Mutations in a nanobody designed against ATP phosphoribosyltransferase

The target is a bacterial ATP phosphoribosyltransferase: MKKNLSIALPTGRLLKKIVELLKEKGILEEDYEKLSKSRKLIFERNGFRLILAKPFDIPIYVSRRAADLGIAGNDVIWERKEDVYEIADLGIGKCELVLAAPADKGLSFEKELLWGKKLGTKYPKIAEDFLNYQGIQMDIVKLYGSVEIAPLVNLVDVILDLKETGRTLKENNLVIIKTIAQVSARLIVNPVCYKNRTNEILEIASLLEGSETN

The starting nanobody, numbered sequentially like the target, is: EVQLLESGGGLVQPGGSLRLSCAASGRTSSLRVMGWFRQAPGKGREFVATIILDYPKPYYGDSVKGRFTISRDNSKNTAYLQMNSLRAEDTAVYYCAADIILARTANKESDYAYWGQGTQVTVSS

This is the structural model for those sequences.
């Protein structure tokens, strides 16, 4: 008999919607509320081994085959640059990756205005790729969280961060100067696992593929 | 199944330009990557360019960087390769490639499941 496939699931804001999807598709039996009361981080359901991990760690779990499959935002997948295959878009956690700046600074997405300015982000690799492609030179400042406060305390001039509704940006007097990319939760797989169990993996990818856009 | 149809090849003088198109049809809703490879006579297939859905930066082979530009019309599942400053060594059959699976770099022939039939580009005076 083949070993059960493992799936690394991200803790935090997306977990509830991911659990609801997995239950709808028959991979889980319990509701999010029951799962969230458990202190277990590893459990087995319906022939799958499920592993709860921090979002930014999901790609390395998959690339080093601590898990066969994983669910992570494409922002995380792109930033971590781990050797994984992206095989489905779940349509969950839709948001945008944006450049934003304080409204009162008069900054816009123009080379002359941005050249030499400081860009705060938790996504320095995405920032570097984007700026190099645009031909704009900025001082990238890696931040681990609370990115939206950095311009308010004059740590940076601009941020690159996620925007879902824009409420947090607006409440902190930040305006969007450029939308860089669309973000949603994606299914990733270990490349060796994909090659050895191709049809099984593709069936799971088809099962989890979202039909809803936006 | 996905089918890829290249167009836009032809004969051009050195220093000239061509634009290749690759139209994807069939079950295209899940395509994550489209790219271009080329094969000169007596040589293996060489990576030319790739564009990844939603990623802000395309990737290019070293021999074409700065001269070629890949783009994609996501609403029509069409990829384009704008080839400028063409040289004799750019003479090759150009193949469109695509996949519903996205590898990290997508710069290898083995990273693509679907292939077009190819279009000839000849750079000659």
């Amino acid at each position: 008999m083949k070993k059960n496939l493992s799936i690394a699931l991200p803790t935090g804001r997306l977990l509830k919607k991911i659990v609801e999807l997995l239950k709808e598709k028959g991979i889980l039996e319990e509701d999010y509320e029951k799962l969230s009361k458990s202190r277990k981080l590893i459990f087995e359901r319906n022939g799958f081994r499920l592993i709860l991990a921090k979002p930014f760690d999901i790609p390395i779990y998959v690339s080093r085959r601590a898990a066969d499959l994983g669910i992570a935002g494409n922002d995380v997948i792109w930033e971590r640059k781990e050797d994984v295959y992206e095989i489905a878009d779940l349509g969950i956690g839709k948001c945008e990756l944006v450049l934003a700046a304080p409204a009162d600074k008069g900054l816009s997405f123009e080379k002359e205005l941005l050249w030499g300015k400081k860009l705060g982000t938790k996504y320095p690799k995405i920032a570097e790729d984007f700026l190099n492609y645009q031909g704009i030179q900025m001082d990238i400042v890696k931040l681990y969280g609370s990115v939206e406060i950095a311009p308010l305390v004059n740590l940076v001039d601009v941020i690159l961060d996620l925007k879902e509704t824009g409420r947090t940006l607006k409440e902190n007097n930040l305006v969007i100067i450029k939308t860089i990319a669309q973000v949603s939760a994606r299914l990733i797989v270990n490349p060796v696992c994909y090659k050895n169990r191709t049809n099984e993996i593709l069936e799971i990818a088809s099962l989890l593929e979202g039909s809803e856009t936006n | 199944e996905v089918q890829l149809l290249e167009s836009g090849g032809g004969l051009v003088q050195p220093g000239g330009s061509l634009r290749l198109s690759c139209a994807a049809s069939g079950r295209t809703s899940s395509l994550r990557v489209m790219g271009w490879f080329r094969q000169a006579p007596g040589k293996g297939r060489e990576f030319v360019a790739t564009i990844i859905l939603d990623y802000p930066k395309p990737y290019y082979g070293d021999s074409v960087k700065g001269r070629f530009t890949i783009s994609r019309d996501n609403s029509k599942n069409t990829a384009y390769l704008q080839m400028n400053s063409l040289r004799a060594e750019d003479t090759a059959v150009y193949y469109c490639a695509a996949d519903i699976i996205l590898a990290r770099t997508a710069n290898k022939e083995s990273d693509y499941a679907y292939w077009g039939q190819g279009t000839q580009v000849t750079v000659s005076s």

All structures and effects on binding described here come from computational prediction, not laboratory measurement.

The first variant carries T105K in CDR3, which raises predicted affinity. Neither threonine nor lysine holds a steady contact with the target, and the only new feature, binder D54 lying near the like-charged target E86, does not explain the gain. T105K is carried forward.

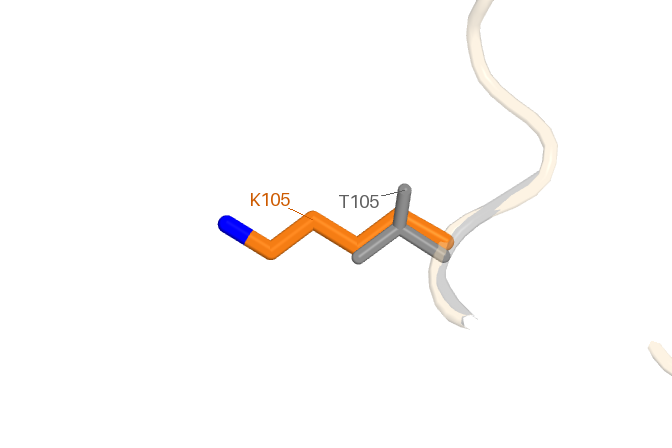
T105K, with the old side chain in gray and the new in orange; target residues, blue in these close-ups, are too distant to appear here. Only one of the repeated predictions is pictured each time, with dashes for its possible hydrogen bonds; the text counts only contacts that most of the models share.

The D54L variant, in CDR2, is predicted to lose much of its affinity. Aspartate packs against target W78 and forms a salt bridge with R186, whereas leucine only grazes A181, Q182 and R186. Binder R32 also stops packing against target E86. A bulky hydrophobic group probably fits poorly beside these charged residues.

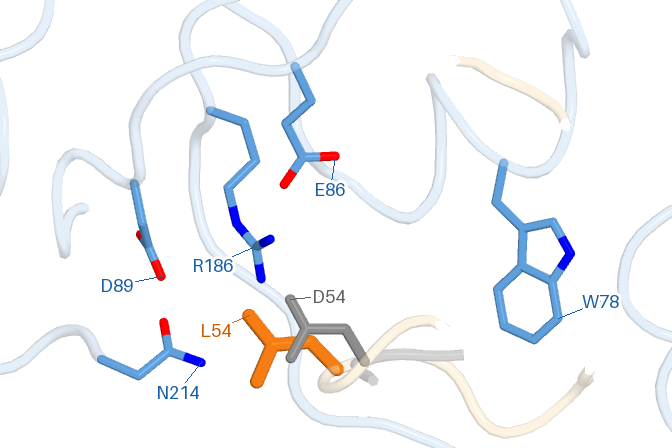
D54L with target W78, E86, D89 and R186.

Predicted binding after D54I is also greatly reduced. No reliable bound arrangement emerges, so contacts cannot be compared, but the result again suggests that position 54 disfavors large aliphatic side chains.

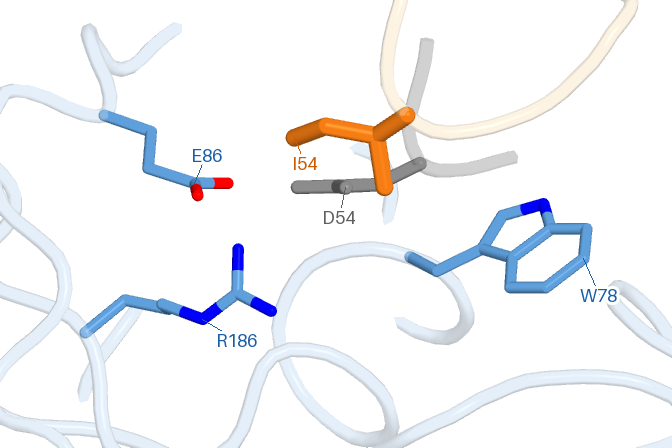
D54I with target W78, E86 and R186.

R32M, in CDR1, lowers predicted affinity. Methionine preserves the packing against target E86 and A88 but cannot form arginine's salt bridge with E209. Binder P56 gains contact with target F130, which apparently does not make up for the missing charge.

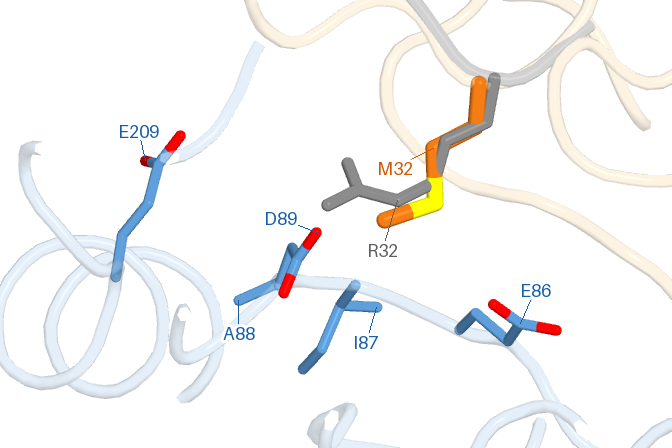
R32M with target E86, A88 and E209.

The R32L/Y55E variant is expected to lose a great deal of affinity. It removes both the arginine that pairs with target E209 and the CDR2 tyrosine that packs against W78 and hydrogen bonds to D129. The complex cannot be modelled with confidence, and the two effects cannot be separated.

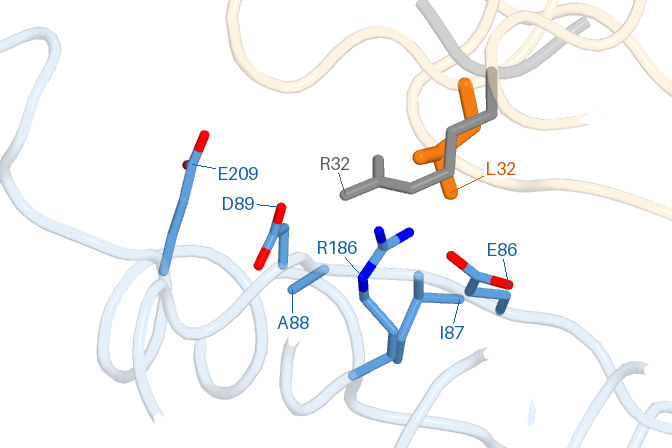
R32L, from R32L/Y55E, with target E86, A88, R186 and E209.

With R32L alone, computed binding is sharply reduced. Leucine keeps contact with target E86 but loses A88 and the E209 salt bridge, while binder S30 gains a hydrogen bond to E209 and P56 packs against F130. Leucine costs more than methionine, suggesting that a long, flexible side chain matters here as well as charge.

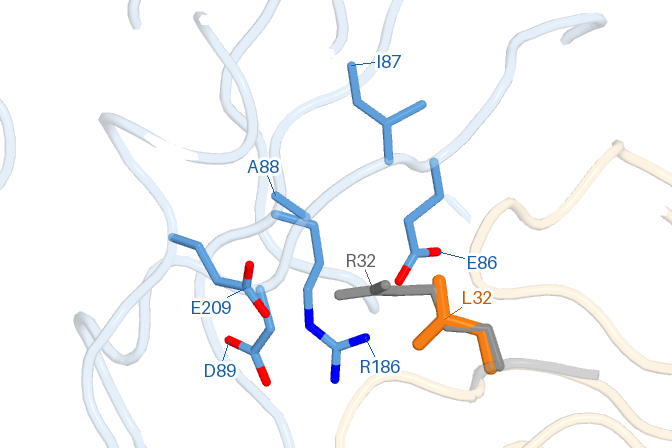
R32L with target E86, A88 and E209.

R32W/D54T/R104I lowers predicted affinity steeply. The replaced residues supply the salt bridges to target E209 and R186 and, from CDR3, packing against K81. Without a dependable model of the new complex, the loss cannot be assigned to any one mutation.

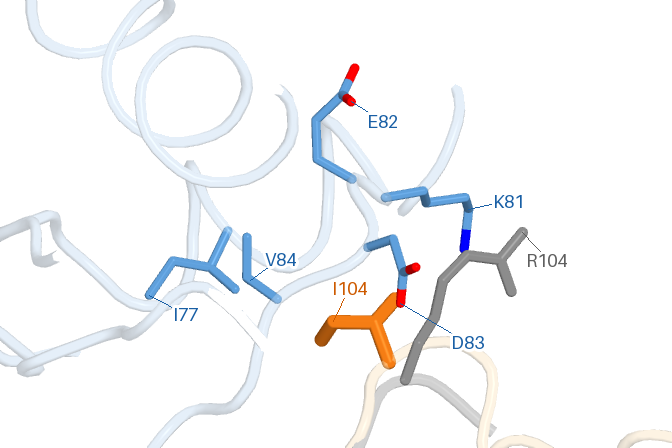
R104I, from R32W/D54T/R104I, with target K81, E82 and D83.

The S30G/I100L variant is predicted to keep roughly the affinity of the best design so far. In CDR1, glycine gives up serine's marginal contact with target E209, and in CDR3, leucine brushes E86 just as isoleucine does. Both positions appear peripheral, and neither mutation is retained.

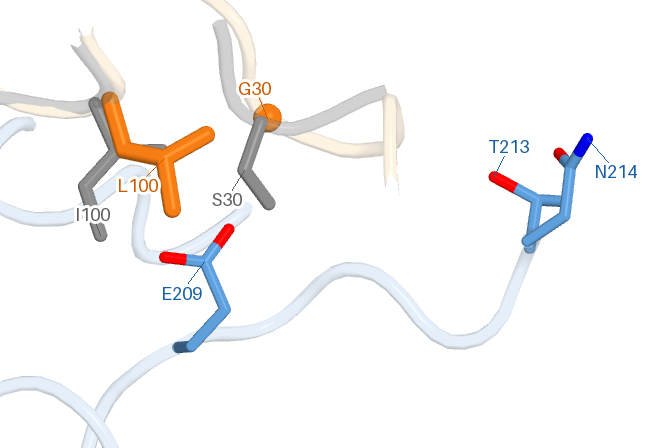
S30G and I100L with target E209, T213 and N214.

Modelled binding after I100K/R104L is improved. K100 still only skims target E86, but L104 extends the packing at its position from K81 alone to K81, E82 and D83, and binder P56 gains contact with target F130. Leucine may fit this loop better while removing a positive charge beside K81, although neither mutation is tested alone. Both join T105K in the best design so far.

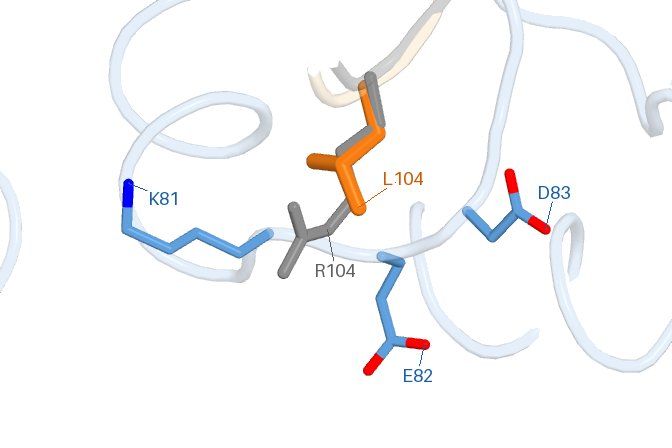
R104L, from I100K/R104L, with target K81, E82 and D83.

D54L/Y55S/K100R causes a large drop in predicted affinity. L54 keeps contact with target W78, and R100 is as marginal as lysine. S55 scarcely reaches W78 and loses tyrosine's packing against D129 and hydrogen bonds to K81 and D129. That loss plausibly contributes, though D54L is already damaging by itself in an earlier variant.

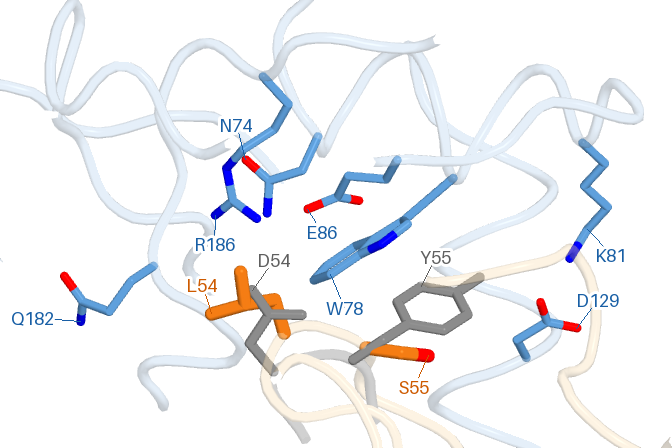
D54L and Y55S with target W78, K81, D129 and R186.

The S29W/R32K/I51L variant is expected to lose affinity. In CDR1, W29 packs against target T213 in place of serine's faint contacts with E212 and N214, while position 51 in CDR2 has no steady contact before or after. K32 only grazes target E86, losing the A88 packing and the salt bridges that arginine makes here with E86 and E209. This is the likeliest cause and suggests that positive charge alone is insufficient.

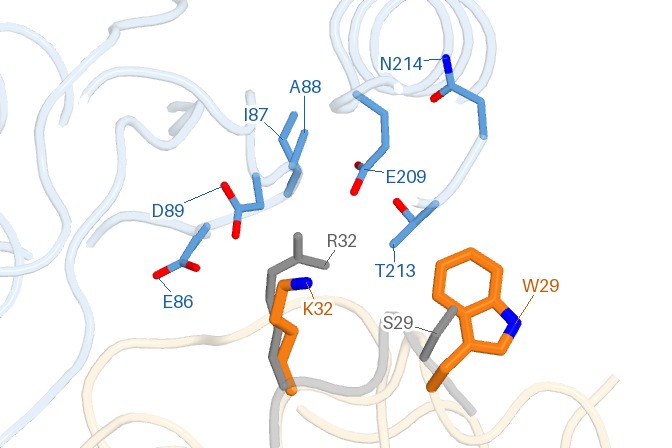
S29W and R32K with target E86, A88, E209 and T213.

Predicted binding after Y55G is reduced. Glycine has no side chain to pack against target W78 and D129 or to hydrogen bond with K81 and D129. The neighboring binder P56 also trades its contacts with target F130 and I180 for one with D129, so the tyrosine may help position the loop as well as contact the target.

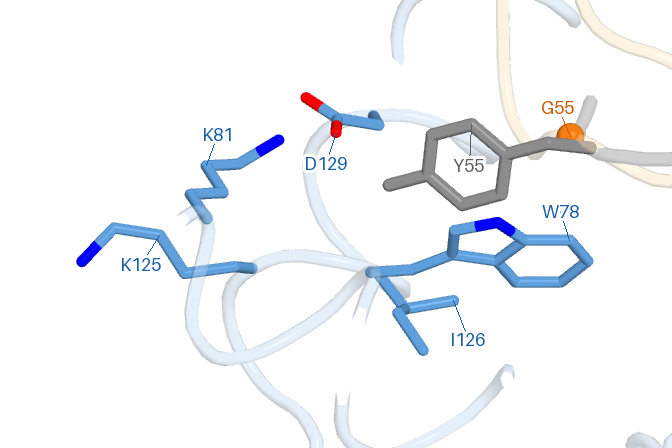
Y55G with target W78, K81 and D129.

S30G/D54S/P58A raises predicted affinity. G30 lightly touches target E212, S54 exchanges packing on W78 for slight contacts with A181 and R186, and A58 has less contact with Y133 than proline does. Binder I51 and P56, however, now both pack against target Y133, while Y55 loses its hydrogen bond to K81 and L102 its packing on E86. Smaller residues may let CDR2 settle against the helix bearing Y133, and an acid at position 54 is evidently not required. No single mutation can be credited, and all three are carried forward.

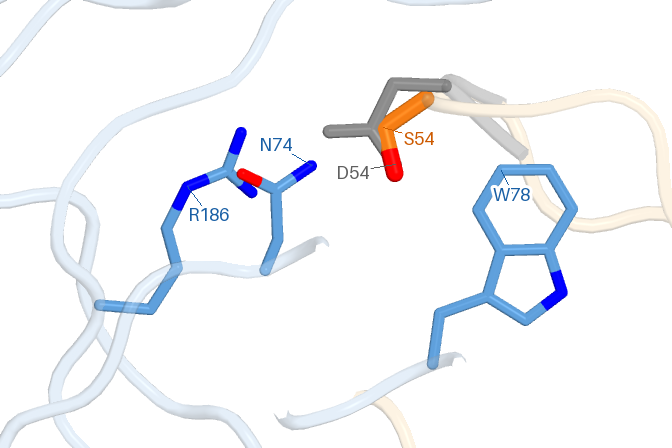
D54S, from S30G/D54S/P58A, with target N74, W78 and R186.

The S54D/Y55H/L102I variant is predicted to lose much of its affinity. The restored aspartate forms a salt bridge with target R186 but lies near the like-charged E86, and binder R32 loses both its packing and its salt bridge with E86. H55 still packs against target W78, and I102 in CDR3 keeps the backbone hydrogen bond to E86 and adds packing there. Disruption around R32 may explain the drop, but the responsible mutation is not isolated.

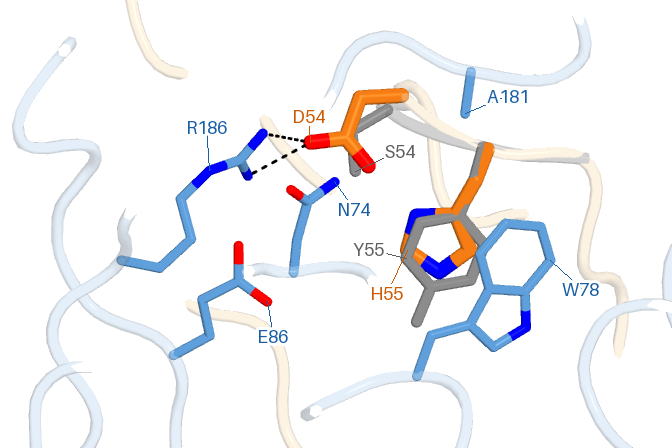
S54D and Y55H with target W78, E86 and R186.

Computed binding after R32K/Y55F is reduced. F55 keeps the contact with target W78 and adds I126 and A181. K32 packs against target E86 and I87 but loses A88 and both salt bridges. As in the earlier lysine variant, the absence of arginine's broad guanidinium group is the probable cause, although an effect of the missing tyrosine hydroxyl cannot be excluded.

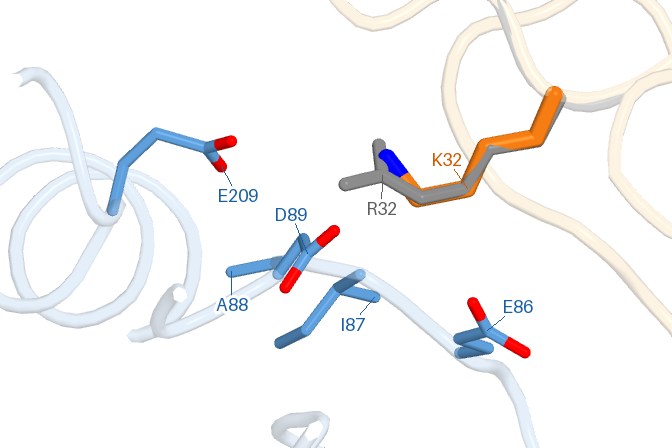
R32K, from R32K/Y55F, with target E86, I87, A88 and E209.

I101V/A103L, in CDR3, greatly lowers predicted affinity. V101 contacts the same target residues as isoleucine, Y85, I87 and Y194, and L103 packs against Y85 as alanine does. Binder L102 regains packing on target E86, while L104 loses D83. These small shifts do not account for so large a loss, though this stretch may be sensitive to side-chain size.

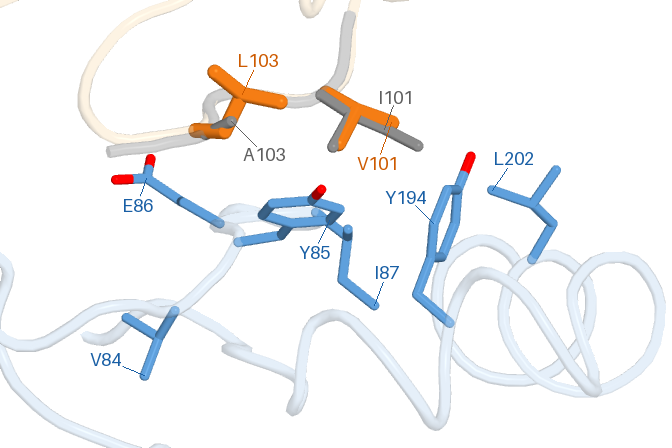
I101V and A103L with target Y85, I87 and Y194.

The best design overall carries S30G/D54S/P58A/I100K/R104L/T105K. It is predicted to bind far better than the starting nanobody, and its interface is modelled with confidence. Its sequence is: EVQLLESGGGLVQPGGSLRLSCAASGRTSGLRVMGWFRQAPGKGREFVATIILSYPKAYYGDSVKGRFTISRDNSKNTAYLQMNSLRAEDTAVYYCAADKILALKANKESDYAYWGQGTQVTVSS

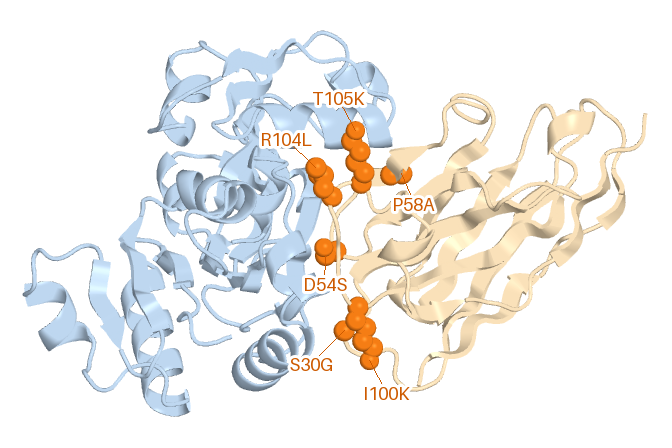
The final complex, with the target in pale blue, the binder in pale orange and the side chains that differ from the start as orange spheres.

The predictions favor a binder that combines charge pairing with hydrophobic packing. In CDR1, arginine at position 32 bridges target E86 and E209, and every variant replacing it fares worse, including those with lysine. Binder S29 adds a hydrogen bond to target E212. In CDR2, the predictions favor tyrosine at 55 against target W78, proline at 56 against W78, F130, Y133 and I180, isoleucine at 51 against Y133, and lysine at 57 paired with D129, although P56 and K57 are never varied. Position 54 appears best suited to a small polar residue such as serine.

In CDR3, the favored arrangement places I101 against target Y85, I87 and Y194, the backbone of L102 in a hydrogen bond with E86, a small alanine at 103 against Y85, and leucine at 104 against K81 and D83. The lysines at binder positions 100 and 105 belong to improved variants but have no clear contact role. The changes the predictions argue against are replacing R32, placing leucine or isoleucine at 54, removing the ring at 55, and shrinking residue 101 while enlarging 103.